# Designing a nanobody against a bacterial DUF192 protein

The target is a bacterial DUF192 domain-containing protein, possibly just one domain of it.

Target sequence: MKPDSPPSLAWARLWLRTAGWLLCALVLASCNHKTTRPAVLPAETEKAASAAPEESDMQPQMNLAKTSVTLTTPDGRQMTLIAQIASSEPEKAKGLMYRSSLPESEGMLFPYDHEEELGFYMANCYISLDMIFMNRDKVVIGIMKRAKPMDPTVLTIGKPSQYVLEVNGGFTDRHNIAVGTRLAWDSGKGAP

Starting nanobody, numbered sequentially along the chain: QVQLQESGGGLVQPGGSLRLSCAASGRTISGYPASWFRQAPGKEREFVATATASGGKTFYADSVQGRFTVSRDNAKNTVYLQMNSLKPEDTAVYYCAIGRGLHRALVFLYWGQGTQVTVSS

In silico complex, binder last:
Amino acid sequence: MKPDSPPSLAWARLWLRTAGWLLCALVLASCNHKTTRPAVLPAETEKAASAAPEESDMQPQMNLAKTSVTLTTPDGRQMTLIAQIASSEPEKAKGLMYRSSLPESEGMLFPYDHEEELGFYMANCYISLDMIFMNRDKVVIGIMKRAKPMDPTVLTIGKPSQYVLEVNGGFTDRHNIAVGTRLAWDSGKGAP
Amino acid sequence: QVQLQESGGGLVQPGGSLRLSCAASGRTISGYPASWFRQAPGKEREFVATATASGGKTFYADSVQGRFTVSRDNAKNTVYLQMNSLKPEDTAVYYCAIGRGLHRALVFLYWGQGTQVTVSS
Repeated sequence: MKPDSPPSLAWARLWLRTAGWLLCALVLASCNHKTTRPAVLPAETEKAASAAPEESDMQPQMNLAKTSVTLTTPDGRQMTLIAQIASSEPEKAKGLMYRSSLPESEGMLFPYDHEEELGFYMANCYISLDMIFMNRDKVVIGIMKRAKPMDPTVLTIGKPSQYVLEVNGGFTDRHNIAVGTRLAWDSGKGAP
Repeated sequence: QVQLQESGGGLVQPGGSLRLSCAASGRTISGYPASWFRQAPGKEREFVATATASGGKTFYADSVQGRFTVSRDNAKNTVYLQMNSLKPEDTAVYYCAIGRGLHRALVFLYWGQGTQVTVSS
């Protein structure tokens, strides 16, 4: 039984700061695929999730790594934006919360290790967002348009995704971004 | 490992009620968000309701708001969906899901097998 890789660096720091924890996970070389489920859900992380936010936690996160993202529509049109990358679980949890604006040419990328059913909601988001869901091949398979600010409804597309790009609400209509659009970015900057 | 078993589905007349249960084994689930989804034939799975960790808050899809209530009993390691004023469009297989994540971003890692709800006159 071999232990799985530890969580990302930010996840590990959160773990340690919230009072130690345990929580672990397995596999052989031919492995595989084992596993879209190595994630043991640590109690300390969930405990932090249920806590009331501190005042410092109610500020937008502005200092995330960035990458250039190219979108290519099925008819061959291309455009580029700059996405901040929410790599760790705490970064994904905050996302674009507390932002008062988001430039049209910017977004936030949420990469995951495997295709899973993902859910997002708009709690503490002051601006409307389009959520662009992608499969493991970075092809758009669903879009939630103009998600309502502060709406606690969990938004899903009903099928597994591995990446989400959040952009200004209405972006996908203004730029005719559709299912089948392909995205590309430099995976060496903390995004797979 | 977490295993989830839904129960309580069945055939019911429009306007009727059902209570679904999702019993978890293998791990205590009180520290994790628990959600209900449904899938009608030929449609994508859609969100129905979620209860946050520790039972603090609940959230509902617009189509069920005011009719459905999600709750949990941590002592029984079980999540419930009370469905009232059922309509034919509520006909679907209902799934329980347990996820991880904080605030805006959830990953649903464990799913039950589903229980059929049929609303028909």

All structures and changes in binding described here are computed predictions, not measurements.

## The three CDR loops

The first design makes G31->N in the binder's CDR1, and predicted affinity stays about the same. Glycine only grazes the target's E46, and asparagine does no more, although the binder sits a little differently. The added amide finds no hydrogen-bond partner on the target, and the starting sequence remains the best design so far.

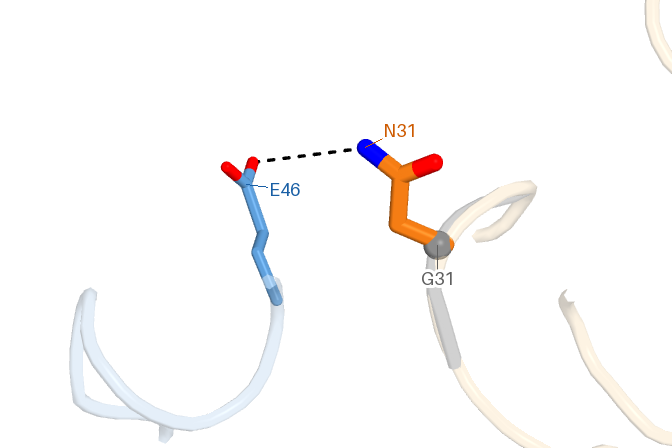
G31->N near the target's E46, with the old binder overlaid on the new pose; in all close-ups the old side chain is gray, the new one orange and target residues blue. Only one of the repeated predictions is pictured each time, with dashes for its possible hydrogen bonds; only those that persist from model to model count as bonds in the text.

The L102->G variant, in CDR3, shows poorer predicted binding. Leucine rests against the target's T45, A49 and A93, whereas with glycine no reliable pose emerges. Removing the side chain probably gives up nonpolar contact and makes the loop more flexible, so leucine stays.

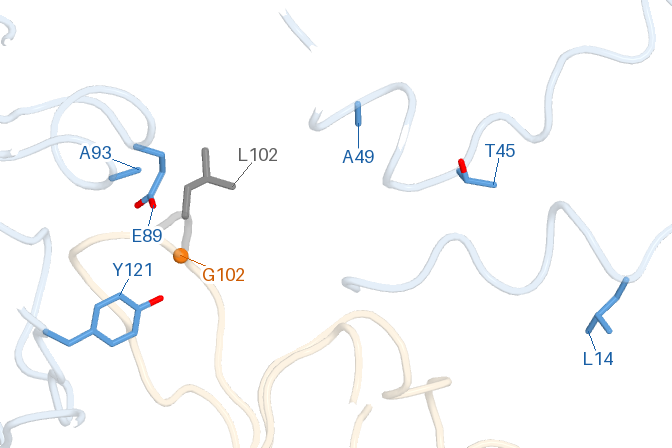
L102->G with the target's T45, A49, E89, A93 and Y121.

Combining F59->S in CDR2 with A105->T in CDR3 is predicted to strengthen binding. F59 lies against the target's P152, while serine hydrogen-bonds to that proline's backbone. T105 keeps alanine's contacts with the target's K92 and F120 and also reaches its F110 as the binder repositions. Either change could help, and their effects cannot be separated. Both enter the best design so far.

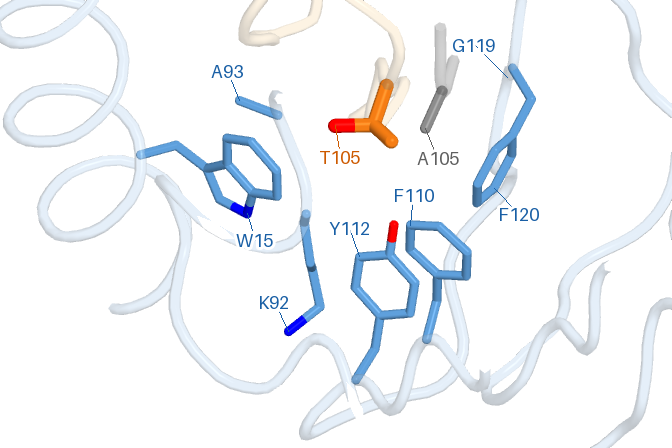
A105->T with the target's K92, F110, Y112 and F120 among the surrounding residues.

With Y110->V in CDR3, the complex is likely tighter than with the best design so far. Tyrosine only brushes the target's L9. In the altered pose, the smaller valine meets the target's A39 and L41. The binder's V2 and R27 also gather around L41, with R27 hydrogen-bonding to its backbone. Removing the ring may make room for this stretch of the target, and the mutation is carried forward.

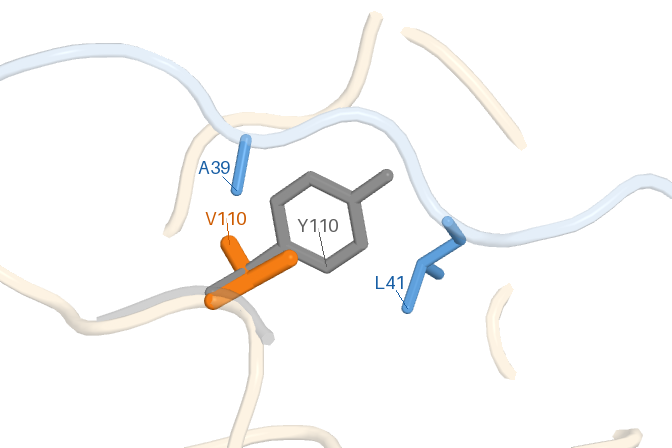
Y110->V with the target's A39 and L41, the old binder overlaid on the new pose.

## The middle of CDR3

Predicted affinity for the T105->R variant goes down sharply. Threonine nestles among the target's K92, F110 and F120, but the arginine design cannot be placed with confidence. A site that accepts alanine and threonine is probably too cramped for arginine, whose positive charge would also lie near a lysine. Threonine is kept.

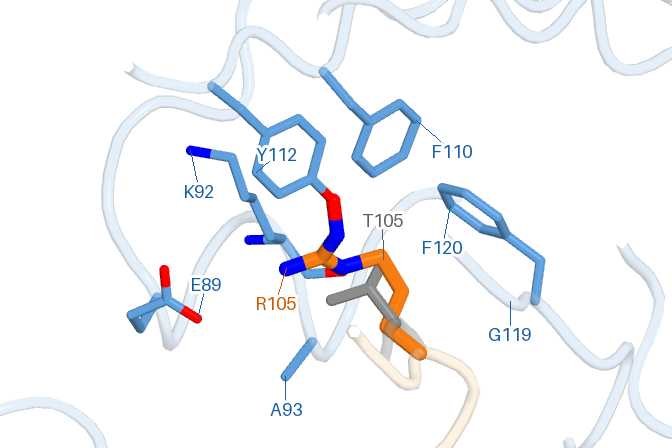
T105->R with the target's K92, F110 and F120 among the nearby residues.

The neighbouring R104->Q variant shows much poorer computed binding. Arginine extends along the target's A93, K94, M97, Y121 and C125, hydrogen-bonds to the Y121 backbone and forms a salt bridge with E166. Glutamine preserves the backbone-to-backbone bonds with A93 and Y121, but touches G95 and C125 and hydrogen-bonds to E166 and the L96 backbone. The binder's H103 picks up the M97 contact. A shorter, neutral side chain apparently cannot replace arginine's combination of reach and charge, so R104 stays.

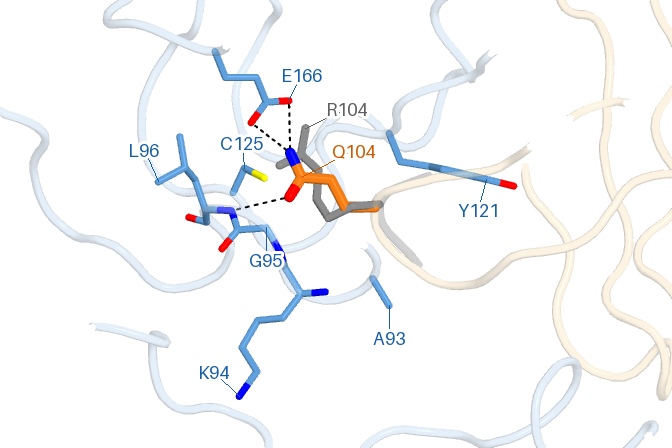
R104->Q with the target's A93, K94, G95, L96, Y121, C125 and E166.

## Around the target's L41, E46 and Y121

The predicted consequence of pairing I29->L with Y32->M in CDR1 is greatly weakened binding. I29 only skims the target's L41, while Y32 leans on it and hydrogen-bonds to the P42 backbone. Neither replacement holds a lasting contact, and as the binder moves, its V2 and R27 also let go of L41. The missing tyrosine is a plausible cause, but this design cannot apportion the loss. Neither mutation is kept.

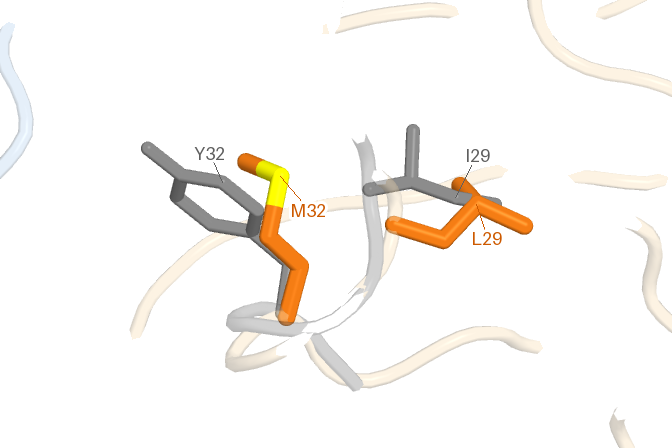
I29->L and Y32->M, with the old binder overlaid on the new pose and no target residue close enough to draw.

The target and the binder bearing T52->R, in CDR2, likely form a tighter complex than before. Threonine has no persistent contact with the target, whereas arginine reaches its E46, lying against it and forming a salt bridge. A long, positive side chain seems to put an idle position to use. This becomes the best design so far.

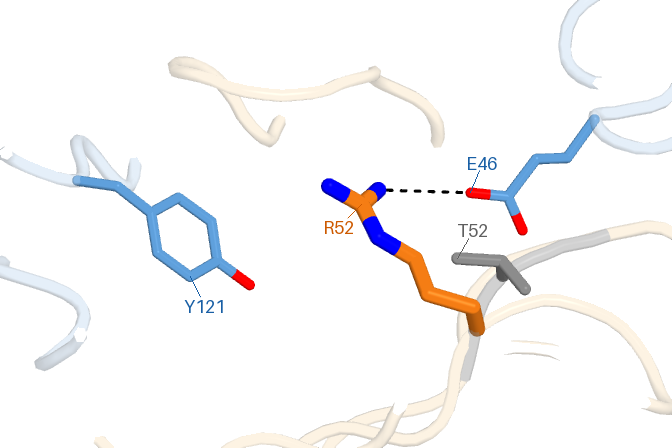
T52->R with the target's E46 and Y121.

For R100->H in CDR3, predicted affinity goes down. The binder's R100, which formed a salt bridge with the target's E89 in the starting complex, now rests on P42. Histidine keeps the P42 contact and hydrogen-bonds to E89. The binder also gains contacts with the target's Y121 and V154, while its V110 loses A39. These changes do not explain the decline, though giving up a positive charge near acidic residues may matter. Arginine is retained.

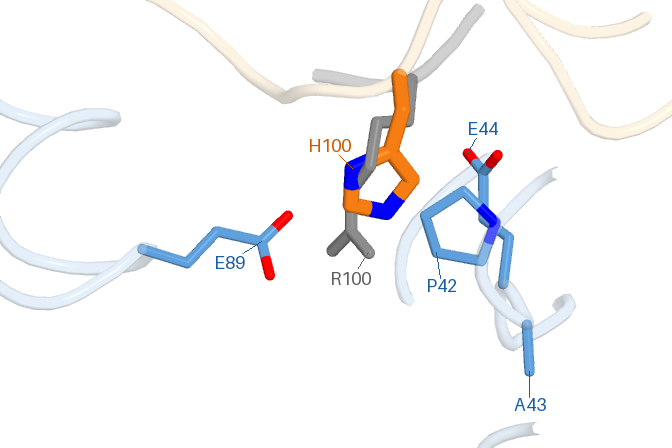
R100->H with the target's P42, A43, E44 and E89.

The G99->V variant, also in CDR3, shows far poorer modelled binding. Glycine just brushes the target's L41, and valine makes no stable contact. The binder settles differently: its R27 and Y32 lose contacts with the target's P42, and its F37 trades E117 for V154, while its W111 gains a hydrogen bond to E117. The loop may need glycine's small size or backbone freedom, so glycine stays.

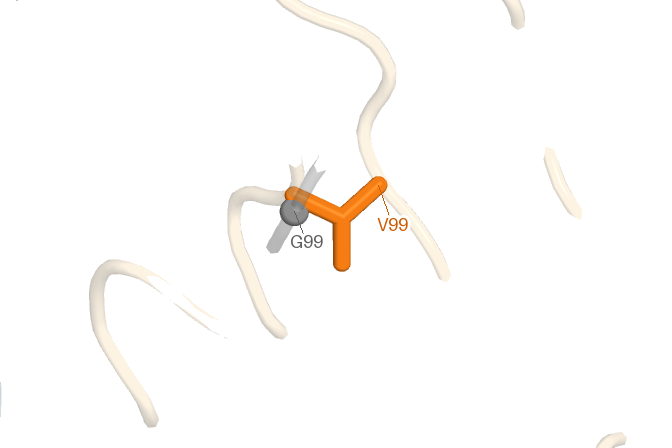
G99->V, with no target residue close enough to draw.

Making Y32->L alone in CDR1 is expected to weaken binding. Tyrosine now spans the target's L41, P42 and T45 and hydrogen-bonds to the P42 backbone, while leucine holds none of these. In the new pose the binder's V2 and R27 also lose contacts with this stretch, despite gains elsewhere at the target's T153 and V154. Both leucine and methionine lack tyrosine's ring and hydroxyl, which suggests that greasiness alone is not enough here. Y32 is kept.

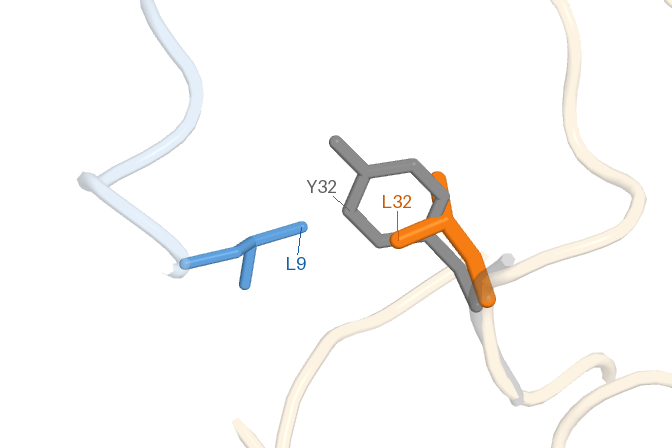
Y32->L with the target's L9, the old binder overlaid on the new pose.

With P33->D, the next position in CDR1, the complex is likely tighter than with the best design so far. Proline sits against the target's E46, whereas aspartate hydrogen-bonds to its Y121, something a proline side chain cannot do. The binder reorients, bringing its R52 against Y121, F47 against T153 and T50 against V154. Its V2 and R27 lose contacts with the target's L41 and P42, so those are evidently dispensable when others replace them. The mutation is carried forward.

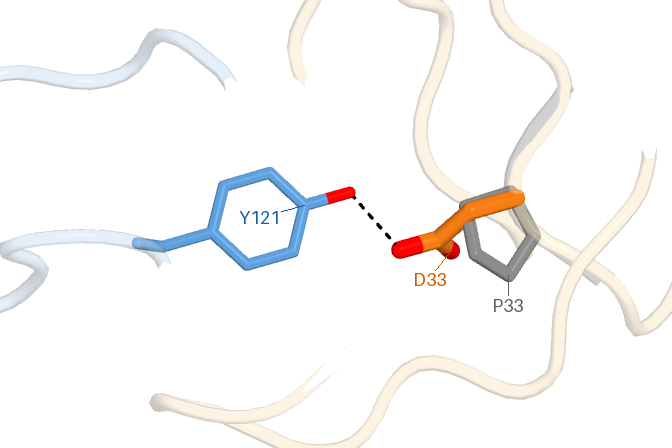
P33->D with the target's Y121, the old binder overlaid on the new pose.

## CDR3 and its neighbouring residues

Predicted affinity for the R104->K variant, in CDR3, goes down steeply. Lysine keeps the salt bridge to the target's E166 and the hydrogen bonds to the A93 and Y121 backbones. However, its side chain leaves A93 and K94 for G95 and F120, and the binder's L102 slips off A93 as the pose changes. Since glutamine also fares badly, the site probably needs the shape of arginine's flat guanidinium group as well as its charge. R104 remains.

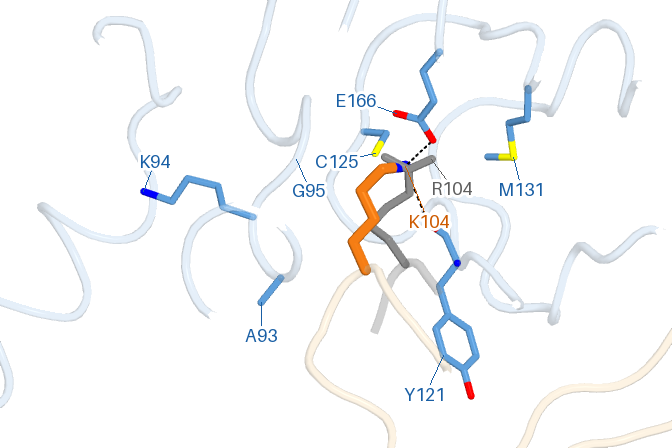
R104->K with the target's A93, K94, G95, Y121, C125, M131 and E166.

The R52->T variant, which restores the original CDR2 residue, shows poorer predicted binding. Arginine now lies against the target's Y121 instead of pairing with E46. Threonine again has no lasting contact, and the binder moves. Arginine is favored in both settings, which suggests that its reach matters more than one particular salt bridge, and it is kept.

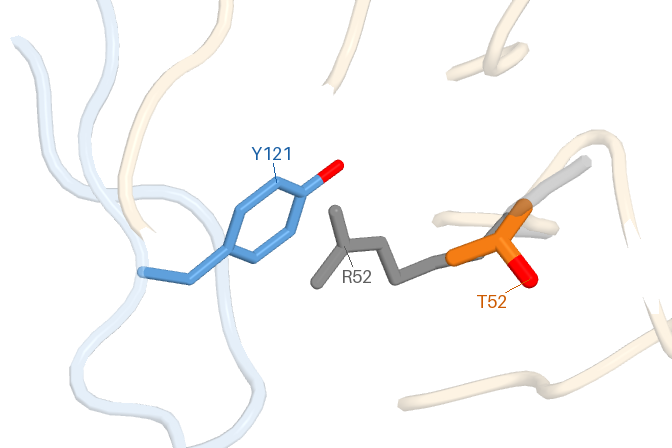
R52->T with the target's Y121.

The computed consequence of F108->N in CDR3 is weakened binding. Phenylalanine covers the target's E117, L118 and V154 while pairing its backbone with that of E117. Asparagine keeps this pairing and adds a backbone hydrogen bond to E116, but loses the ring's contacts. The binder's V107 and L109 gain contacts as it rearranges, while its R45, T50 and S59 lose their respective links to the target's E117, V154 and P152. A small polar group seems a poor cover for this largely nonpolar patch, so F108 stays.

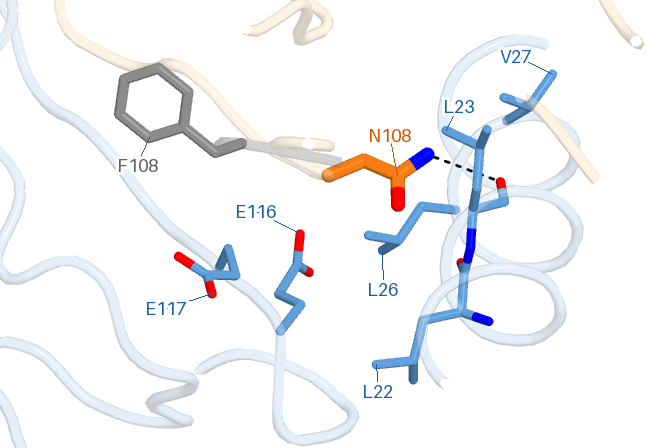
F108->N with the target's L22, L23, L26, V27, E116 and E117, the old binder overlaid on the new pose.

With L102->I in CDR3, the complex is likely about as tight as with the best design so far. Both side chains rest against the target's E89 and A93, despite some movement of the binder. Taken with the glycine result, this suggests that the position needs nonpolar bulk but tolerates different branching. Leucine is retained.

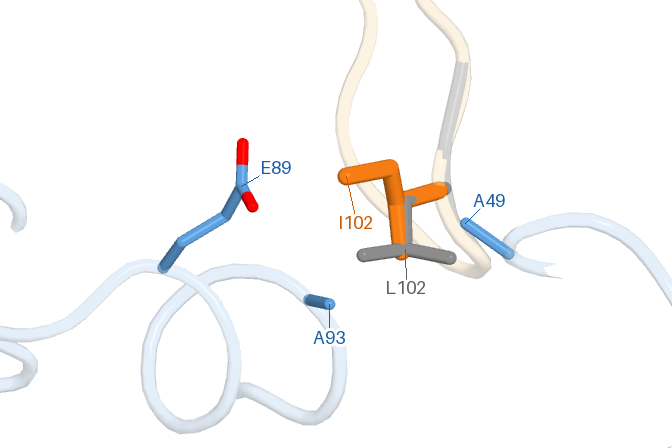
L102->I with the target's A49, E89 and A93.

For S35->G, at the end of CDR1, predicted affinity drops sharply. Serine only grazes the target's V154, and glycine makes no consistent contact. The binder turns back toward the target's L41, while its F108 loses L118 and V154 and its S59 no longer rests on P152. The tiny direct contact hardly explains so large an effect, and serine may instead support the surrounding loops. It is kept.

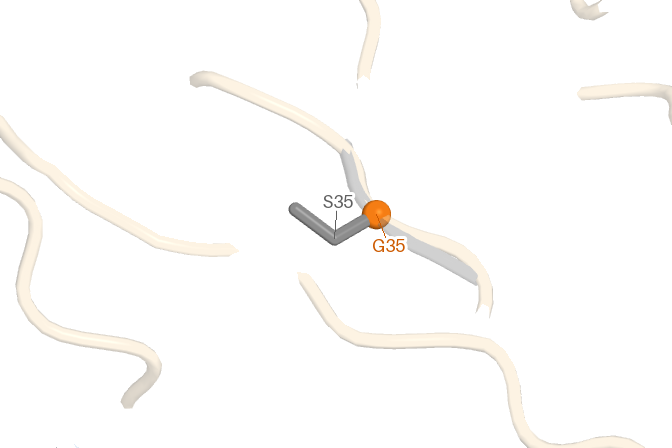
S35->G, with no target residue close enough to draw.

## What the target wants from a binder

The best design overall carries P33->D, T52->R, F59->S, A105->T and Y110->V. It is predicted to bind far better than the starting nanobody, with a confidently modelled interface.

Final sequence: QVQLQESGGGLVQPGGSLRLSCAASGRTISGYDASWFRQAPGKEREFVATARASGGKTSYADSVQGRFTVSRDNAKNTVYLQMNSLKPEDTAVYYCAIGRGLHRTLVFLVWGQGTQVTVSS

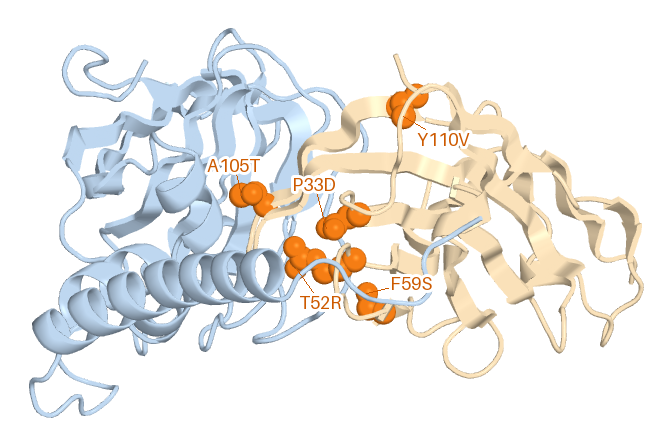
The final complex, with the target pale blue, the binder pale orange and side chains that differ from the start shown as orange spheres.

The predictions favor a CDR3 whose backbone pairs with the target's A93, Y121, G119 and E117 through binder residues 104, 106 and 108. They favor arginine at binder position 104 to reach the target's E166, a compact residue at 105 against K92 and F120, leucine or isoleucine at 102 against A93, and phenylalanine at 108 over L118 and V154.

Around this core, the models favor the binder's D33 and R52 meeting the target's Y121. The binder's F37, F47, T50 and S59 line the target's stretch from P152 to T156, while its R45 and W111 engage E117, though of these only position 59 is varied, and only alongside 105. Valine is preferred to tyrosine at binder position 110, although its early contacts do not persist.

The predictions argue against replacing the binder's R104, even with lysine, putting arginine at 105, or stripping the nonpolar side chains from 102 and 108. They also favor leaving its Y32, S35, G99 and R100 in place, even though none has a steady target contact in the final model.